Target, a transglycosylase SLT domain-containing protein from Azospirillum oryzae: MLNGRSHKSSCVCGKRTRIGMALAVAVLSGSIEVGKPAMAFDLGRSAWSKVAAEYGLDPYLLYAVALVESRKGKEGGIAPSPFAIATASQSFQPSGREEAIRILDREMRNGRNVAIGLMQISLKDHGRQVEHAVDLFDPLKNLRLGARVLNEGLQTDHPEIAVRIGRYNAWQRTDVARLYGQRVLGVCGRLRQLARASGARVRPSLCESAFVAQQKVGNP

Starting design, an 86-residue minibinder: MKKKKYLVSLKILFKGEWLNFAPIVVSEDKLEKFLKKLKELIKKYSKKKIEKVRVSIKEVEDDPFFVGFFNPEDLLDWEFEALFNL

In silico complex, binder last:
Amino acid sequence: MLNGRSHKSSCVCGKRTRIGMALAVAVLSGSIEVGKPAMAFDLGRSAWSKVAAEYGLDPYLLYAVALVESRKGKEGGIAPSPFAIATASQSFQPSGREEAIRILDREMRNGRNVAIGLMQISLKDHGRQVEHAVDLFDPLKNLRLGARVLNEGLQTDHPEIAVRIGRYNAWQRTDVARLYGQRVLGVCGRLRQLARASGARVRPSLCESAFVAQQKVGNP
Amino acid sequence: MKKKKYLVSLKILFKGEWLNFAPIVVSEDKLEKFLKKLKELIKKYSKKKIEKVRVSIKEVEDDPFFVGFFNPEDLLDWEFEALFNL
Repeated sequence: MLNGRSHKSSCVCGKRTRIGMALAVAVLSGSIEVGKPAMAFDLGRSAWSKVAAEYGLDPYLLYAVALVESRKGKEGGIAPSPFAIATASQSFQPSGREEAIRILDREMRNGRNVAIGLMQISLKDHGRQVEHAVDLFDPLKNLRLGARVLNEGLQTDHPEIAVRIGRYNAWQRTDVARLYGQRVLGVCGRLRQLARASGARVRPSLCESAFVAQQKVGNP
Repeated sequence: MKKKKYLVSLKILFKGEWLNFAPIVVSEDKLEKFLKKLKELIKKYSKKKIEKVRVSIKEVEDDPFFVGFFNPEDLLDWEFEALFNL
């Protein structure tokens, strides 16, 4: 949404601020709708929602886990990374699939456990569920397996939702799982808040309840 | 030096259905390169009968998700592949 401002005409007072812009991208086979700058933050009818539905998951929760796990950070953007690789001592940011495979092969030859792709799937814990380790660089296979693992943690009997989410990262360490799950819930809640502000239909989920509980009391 | 950040949202109309991509946050110094890459990806997948593309760009707070930043050039390629292989 663009906010209008009075023009600044004096160097003594520089209070004017410009917020927002709109940019069109040309489409080769269709038309571009350029106009209203309404932000459309909506995971409905997305690859994320389709995979999440296979396990009855909130798509914003699934995306939040992927962000926490595989966003590997240089400047430029925020998103999960399909070629992220990590061991206990090091993380790698390959430039593409071929480099990722070379790194994976090297780390496996050296006997190291490797976490792979969008959801950082542990070969030690879940490698038996794929035919080849390199299959975990396939984004859909990785995401589906990650969603299954997340759901398995959610189905455990611990009373705290944060712990159950955090078992994705640390199955046996409740204190570690809790911190991880709290981080994921915070991200999930913000994503859902942005989606609602964009007019997306967002179904009730555990993220919304936990996000409200985490907000501090006192700001009017 | 603080750079402006932009939330970029992409929707495509494919076989009569609007499909959404996960929005991404892109810094101002990377936005032009990102949009160039997006144009290339739309062209790459145009044979899938994309009917329309809708892009929304809005300035947002610095790191609204408490997540790092990385090169956005690779972000959308996998999601196009994933979406059209479901």

The binder's strands lie along the target loop from A40 to R45. Its second helix sits by target L67, R71 and L191, and its third reaches target W48, P82 and L140. Every structure and outcome here reflects how a prediction model sees the interface, and none comes from an experiment. Swaps are always in the binder, and each mutant is compared with the baseline, the best design so far.

## Mutant 1

F66D with G68L gives a better predicted binder and becomes the baseline. In the second helix, F66 rests against target R190, whereas D66 hydrogen-bonds through its backbone to target R71. L68 finds no steady partner. The pose shifts and binder S9 loses target A40, so neither swap can be credited alone.

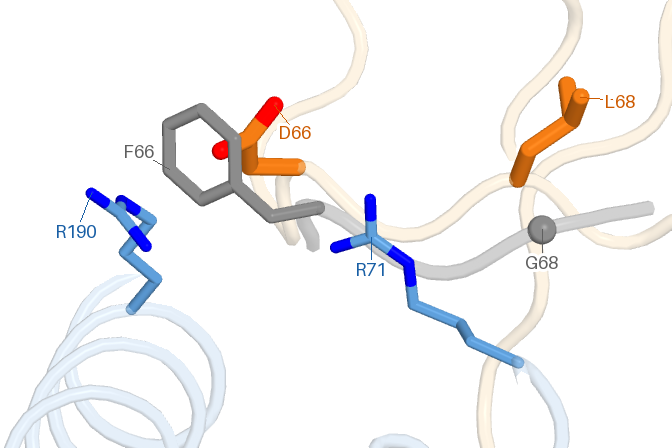
F66D and G68L near target R71 and R190, with old side chains gray, new ones orange and target residues blue. Dashes in these pictures mark polar contacts in a single prediction; the text counts only contacts that most of the models share.

## Mutant 2

The mutant carrying S9L, K11Q and V67D scores above the baseline and replaces it. On the first strand, S9 meets only target F41, while L9 also covers M39 and A40, plausibly a better fit to this nonpolar stretch. Q11 keeps the lysine's contact with target M39. D67 gives up target L67 and R71 and just grazes G76 and G77 in a shifted pose.

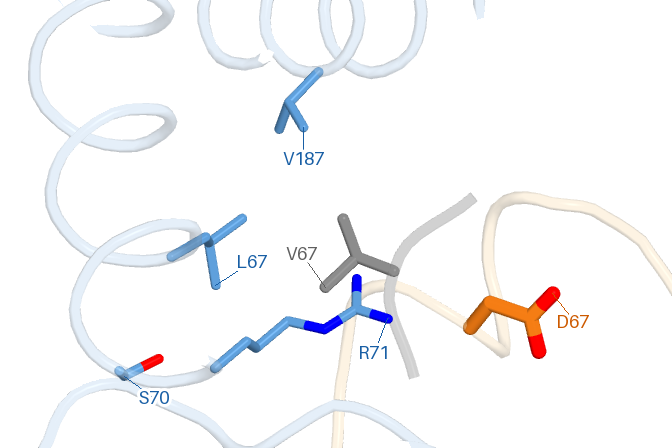
V67D with target L67, S70, R71 and V187.

## Mutant 3

D66P plus A82R is a far poorer predicted binder. The original residues only brush the target, D66 at G76 and A82 at A47 and L140, yet the mutant cannot be placed reliably. Proline may disrupt the second helix, or arginine may crowd the nonpolar surface beside the third.

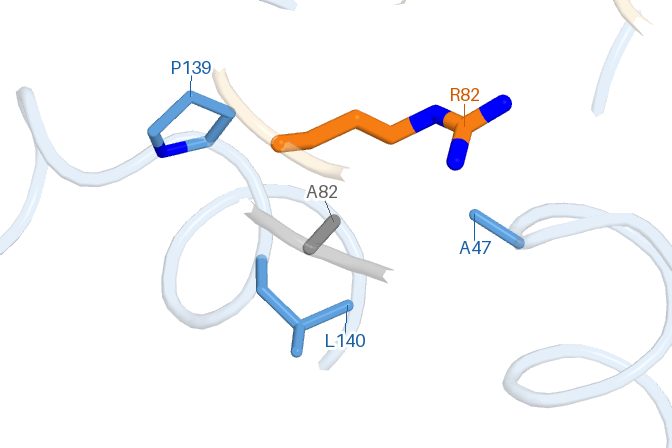
A82R with target A47, P139 and L140.

## Mutant 4

I50L scores level with the baseline and is not kept. Neither side chain at this loop position holds a target contact. The pose moves, with binder F70 settling against target A79 and binder W78 leaving target L143, to no clear net effect.

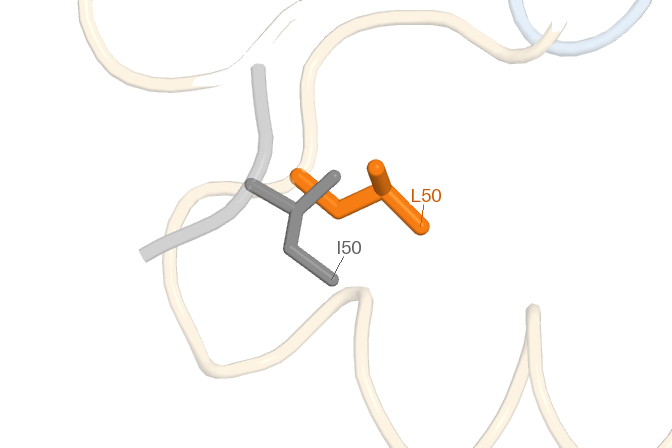
I50L, with no target residue near enough to draw.

## Mutant 5

Together, I57F, K58L and F70R score below the baseline. On the fourth strand, F57 and L58 pick up only faint contacts with target I19 and P37. In the loop after the second helix, R70 loses the phenylalanine's light touch on target A79. A positive charge may be unwelcome near target R71 and K74, though the swaps are not tested separately.

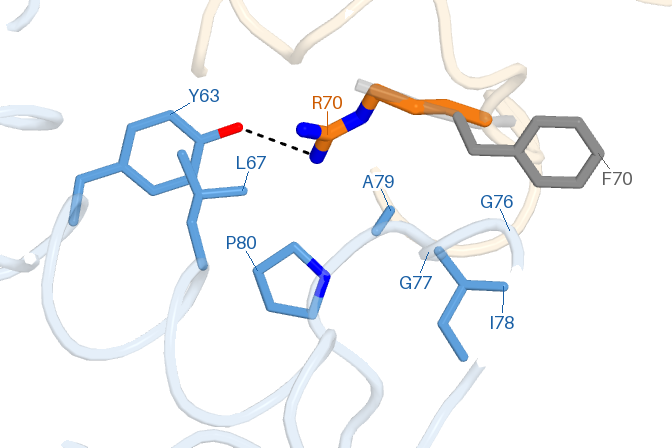
F70R with target Y63, L67 and G76 through P80.

## Mutant 6

F70E alone makes a better predicted binder and is carried forward. Where phenylalanine skims target A79, glutamate forms a salt bridge with target K74 and a backbone hydrogen bond with G77. Binder F69 now lies against target A79. The acid probably suits this positively charged neighborhood.

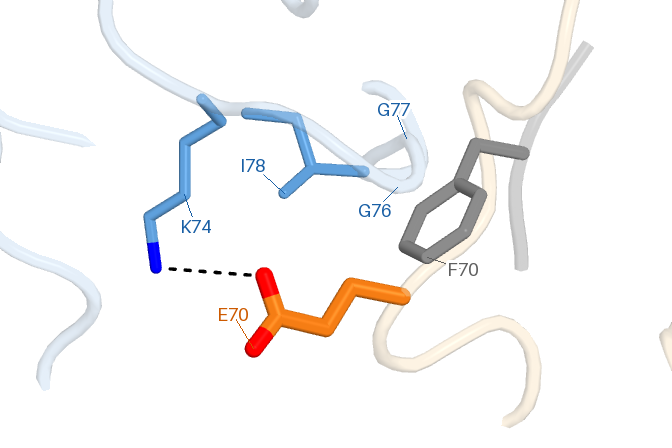
F70E with target K74, G76, G77 and I78, the old binder overlaid on the new pose.

## Mutant 7

E32Q and V53Y score far below the baseline. Q32, in the first helix, grazes target L23. On the fourth strand, Y53 trades marginal contacts for packing against target L28 and I32 and a hydrogen bond to the L28 backbone. However, the pose shifts and binder A82 leaves target L140, so the new contacts may come at the main interface's expense.

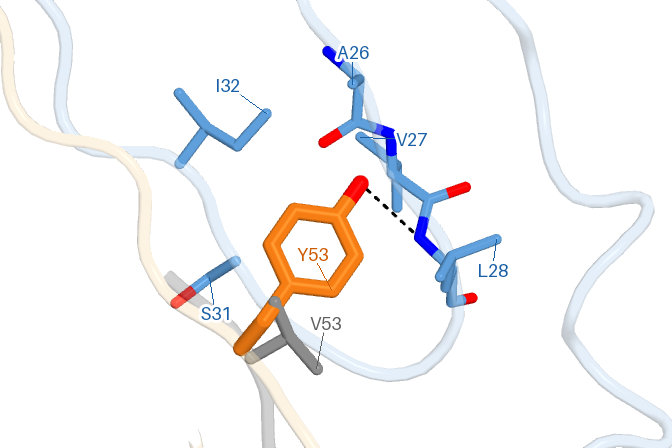
V53Y with target A26, V27, L28, S31 and I32.

## Mutant 8

Combining K52G and D66L yields a better predicted binder, the new baseline. Both positions lose steady contact: K52 on the fourth strand with target S31, and D66 with target R71, salt bridge included. The gain may come from the shifted pose, in which binder D63 forms a salt bridge with target R190 and binder F65 presses against target V187 and R190.

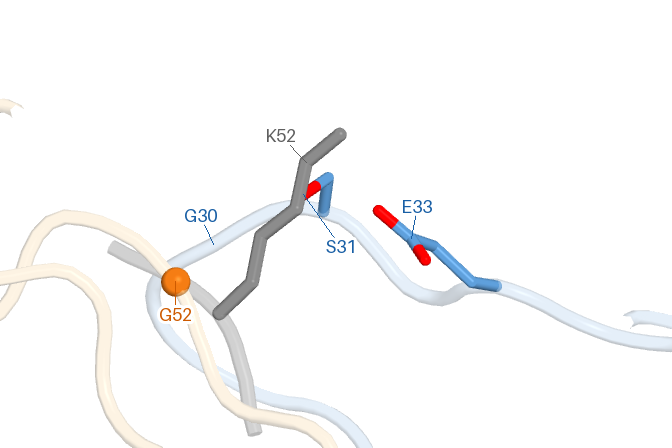
K52G with target G30, S31 and E33.

## Mutant 9

With K39R, E59I and L75Y, the design scores below the baseline. Positions 39 and 59 stay clear of the target. In the third helix, L75 lies over target A79, P80 and S81, whereas Y75 reaches S81, P82 and F83 and hydrogen-bonds to the P94 backbone. These contacts do not explain the drop.

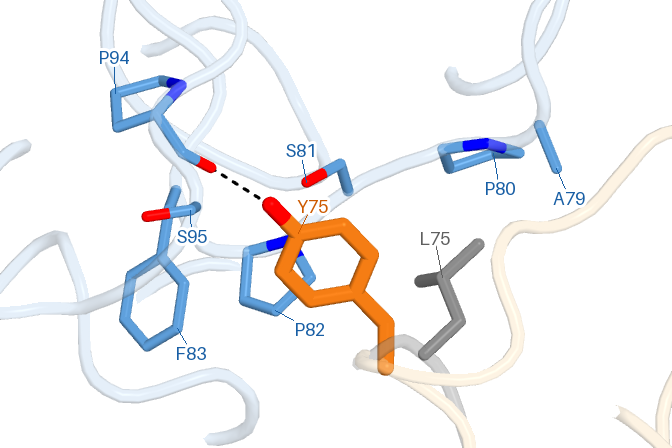
L75Y with target A79 through F83, P94 and S95.

## Mutant 10

L9E with D67P produces a far poorer predicted binder. L9 covers target M39, A40 and F41, and D67 lightly touches G77 and I78, but the mutant has no dependable placement. A charge against that nonpolar stretch and a proline in the second helix are both plausible causes.

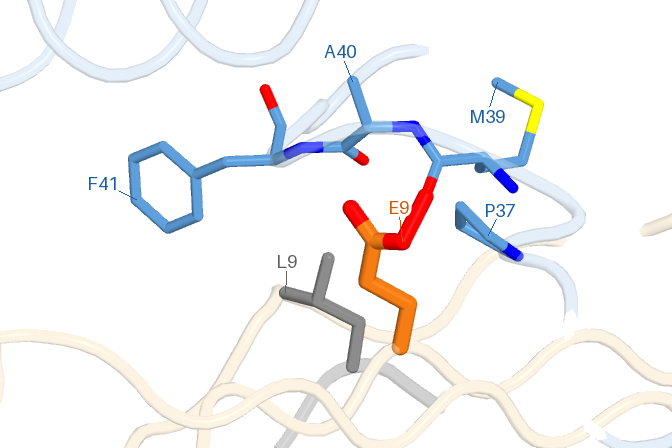
L9E with target P37, M39, A40 and F41.

## Mutant 11

A22I is a poorer predicted binder. The loop alanine contacts only target Y63, while isoleucine also reaches L43 and W48. The pose shifts: binder L7 takes over target A40 and F41 from L9, and binder E17 loses its packing against target R45. The extra bulk seems to displace the neighboring strands.

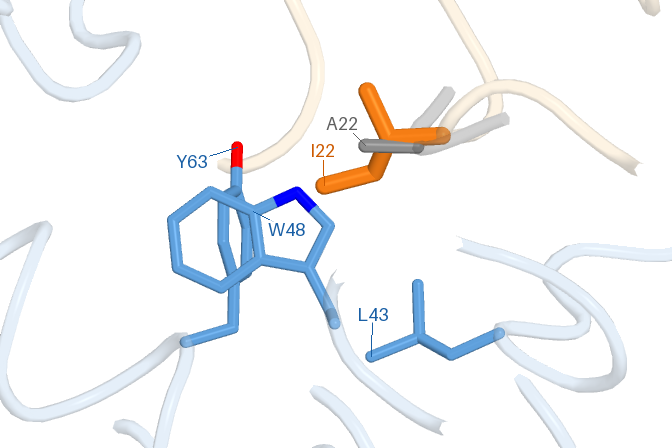
A22I with target L43, W48 and Y63.

## Mutant 12

L10K plus L75I scores about even with the baseline, which stays. On the first strand, K10 brushes target M39 just as leucine does. I75 lets go of target A79, P80 and S81, while binder L83 gains target K50 in a shifted pose. The contacts at position 75 therefore look dispensable.

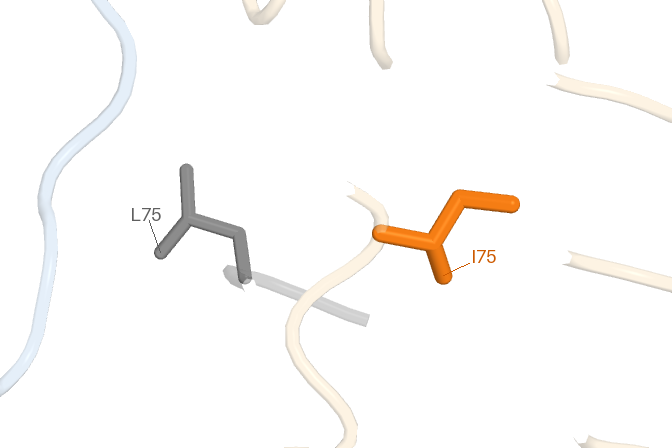
L75I, with the old binder overlaid on the new pose and no target residue near enough to draw.

## Mutant 13

The pair L9F and E17R scores below the baseline. F9 keeps leucine's contacts with target M39, A40 and F41. On the second strand, R17 replaces a salt bridge to target R45 with a close approach of like charges. Repulsion is the likelier cause, although the pose also moves and binder F65 loses target L194.

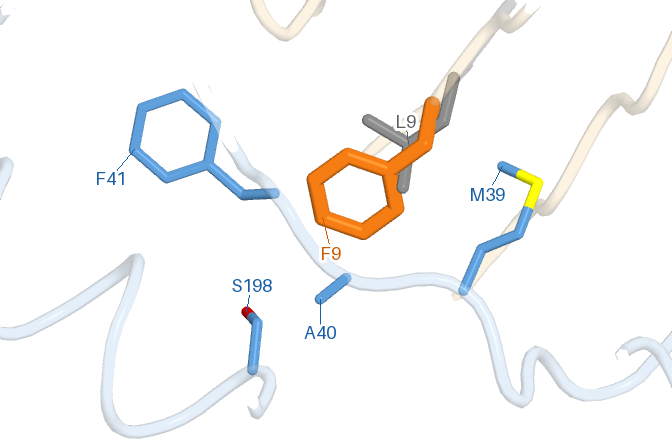
L9F with target M39, A40, F41 and S198.

## Mutant 14

E70I alone gives a far poorer predicted binder. In this baseline, the steady contact of E70 is a backbone hydrogen bond to target A79, which isoleucine retains as the pose shifts. The contacts do not account for the loss, though glutamate's advantage over phenylalanine also suggests a preference for negative charge.

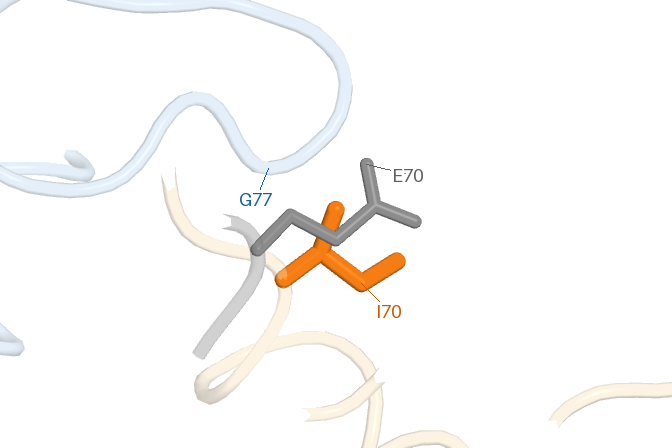
E70I with target G77.

## Mutant 15

I57H with L68I scores far below the baseline. H57 loses a faint contact with target V25. I68 keeps target R71 and adds L67, but loses the backbone hydrogen bond to target A79. The pose shifts, separating binder A82 from target L140 and binder L86 from target V51. Branching close to the backbone may suit position 68 poorly, but that swap is not isolated.

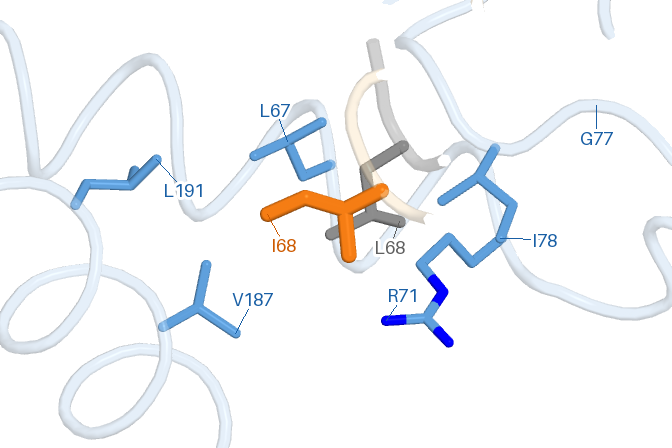
L68I with target L67, R71, G77, I78, V187 and L191.

## Final design

Mutant 8 is the best overall and a far better predicted binder than the start, with a confidently modelled interface. It carries S9L, K11Q, K52G, F66L, V67D, G68L and F70E.

Final sequence: MKKKKYLVLLQILFKGEWLNFAPIVVSEDKLEKFLKKLKELIKKYSKKKIEGVRVSIKEVEDDPFLDLFENPEDLLDWEFEALFNL

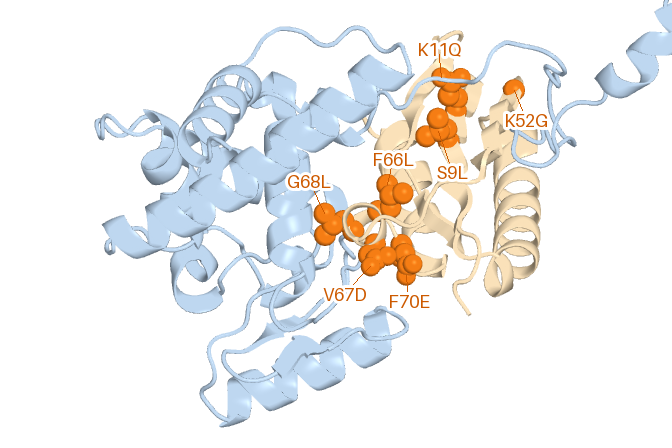
The final complex, with the target pale blue, the binder pale orange and side chains that differ from the start as orange spheres.

## What the target favors

Along the target's M39 to R45 loop, the predictions favor a nonpolar leucine at binder position 9 and an acid at 17 facing target R45. Binder N20 hydrogen-bonds to this loop, and a small residue at 22 fits beside target Y63.

Around the second helix, binder D63 pairs with target R190, and aromatic F65 and F69 cover the patch including target V187, L191 and L67. Binder L68 and E70 hydrogen-bond to the target A79 backbone, and glutamate is the best residue tried at 70. In and after the third helix, nonpolar W78, A82, L83 and L86 meet the surface around target A47, W48 and L140. Several of these binder residues are never swapped, so their roles rest on modelled contacts alone.

The predictions disfavor isoleucine at 22 or 70. Less certainly, because other swaps accompany them, they disfavor proline at 66 or 67, glutamate at 9, arginine at 17, 70 or 82, and isoleucine at 68. Extra contacts from bulkier side chains do not by themselves make a better predicted binder.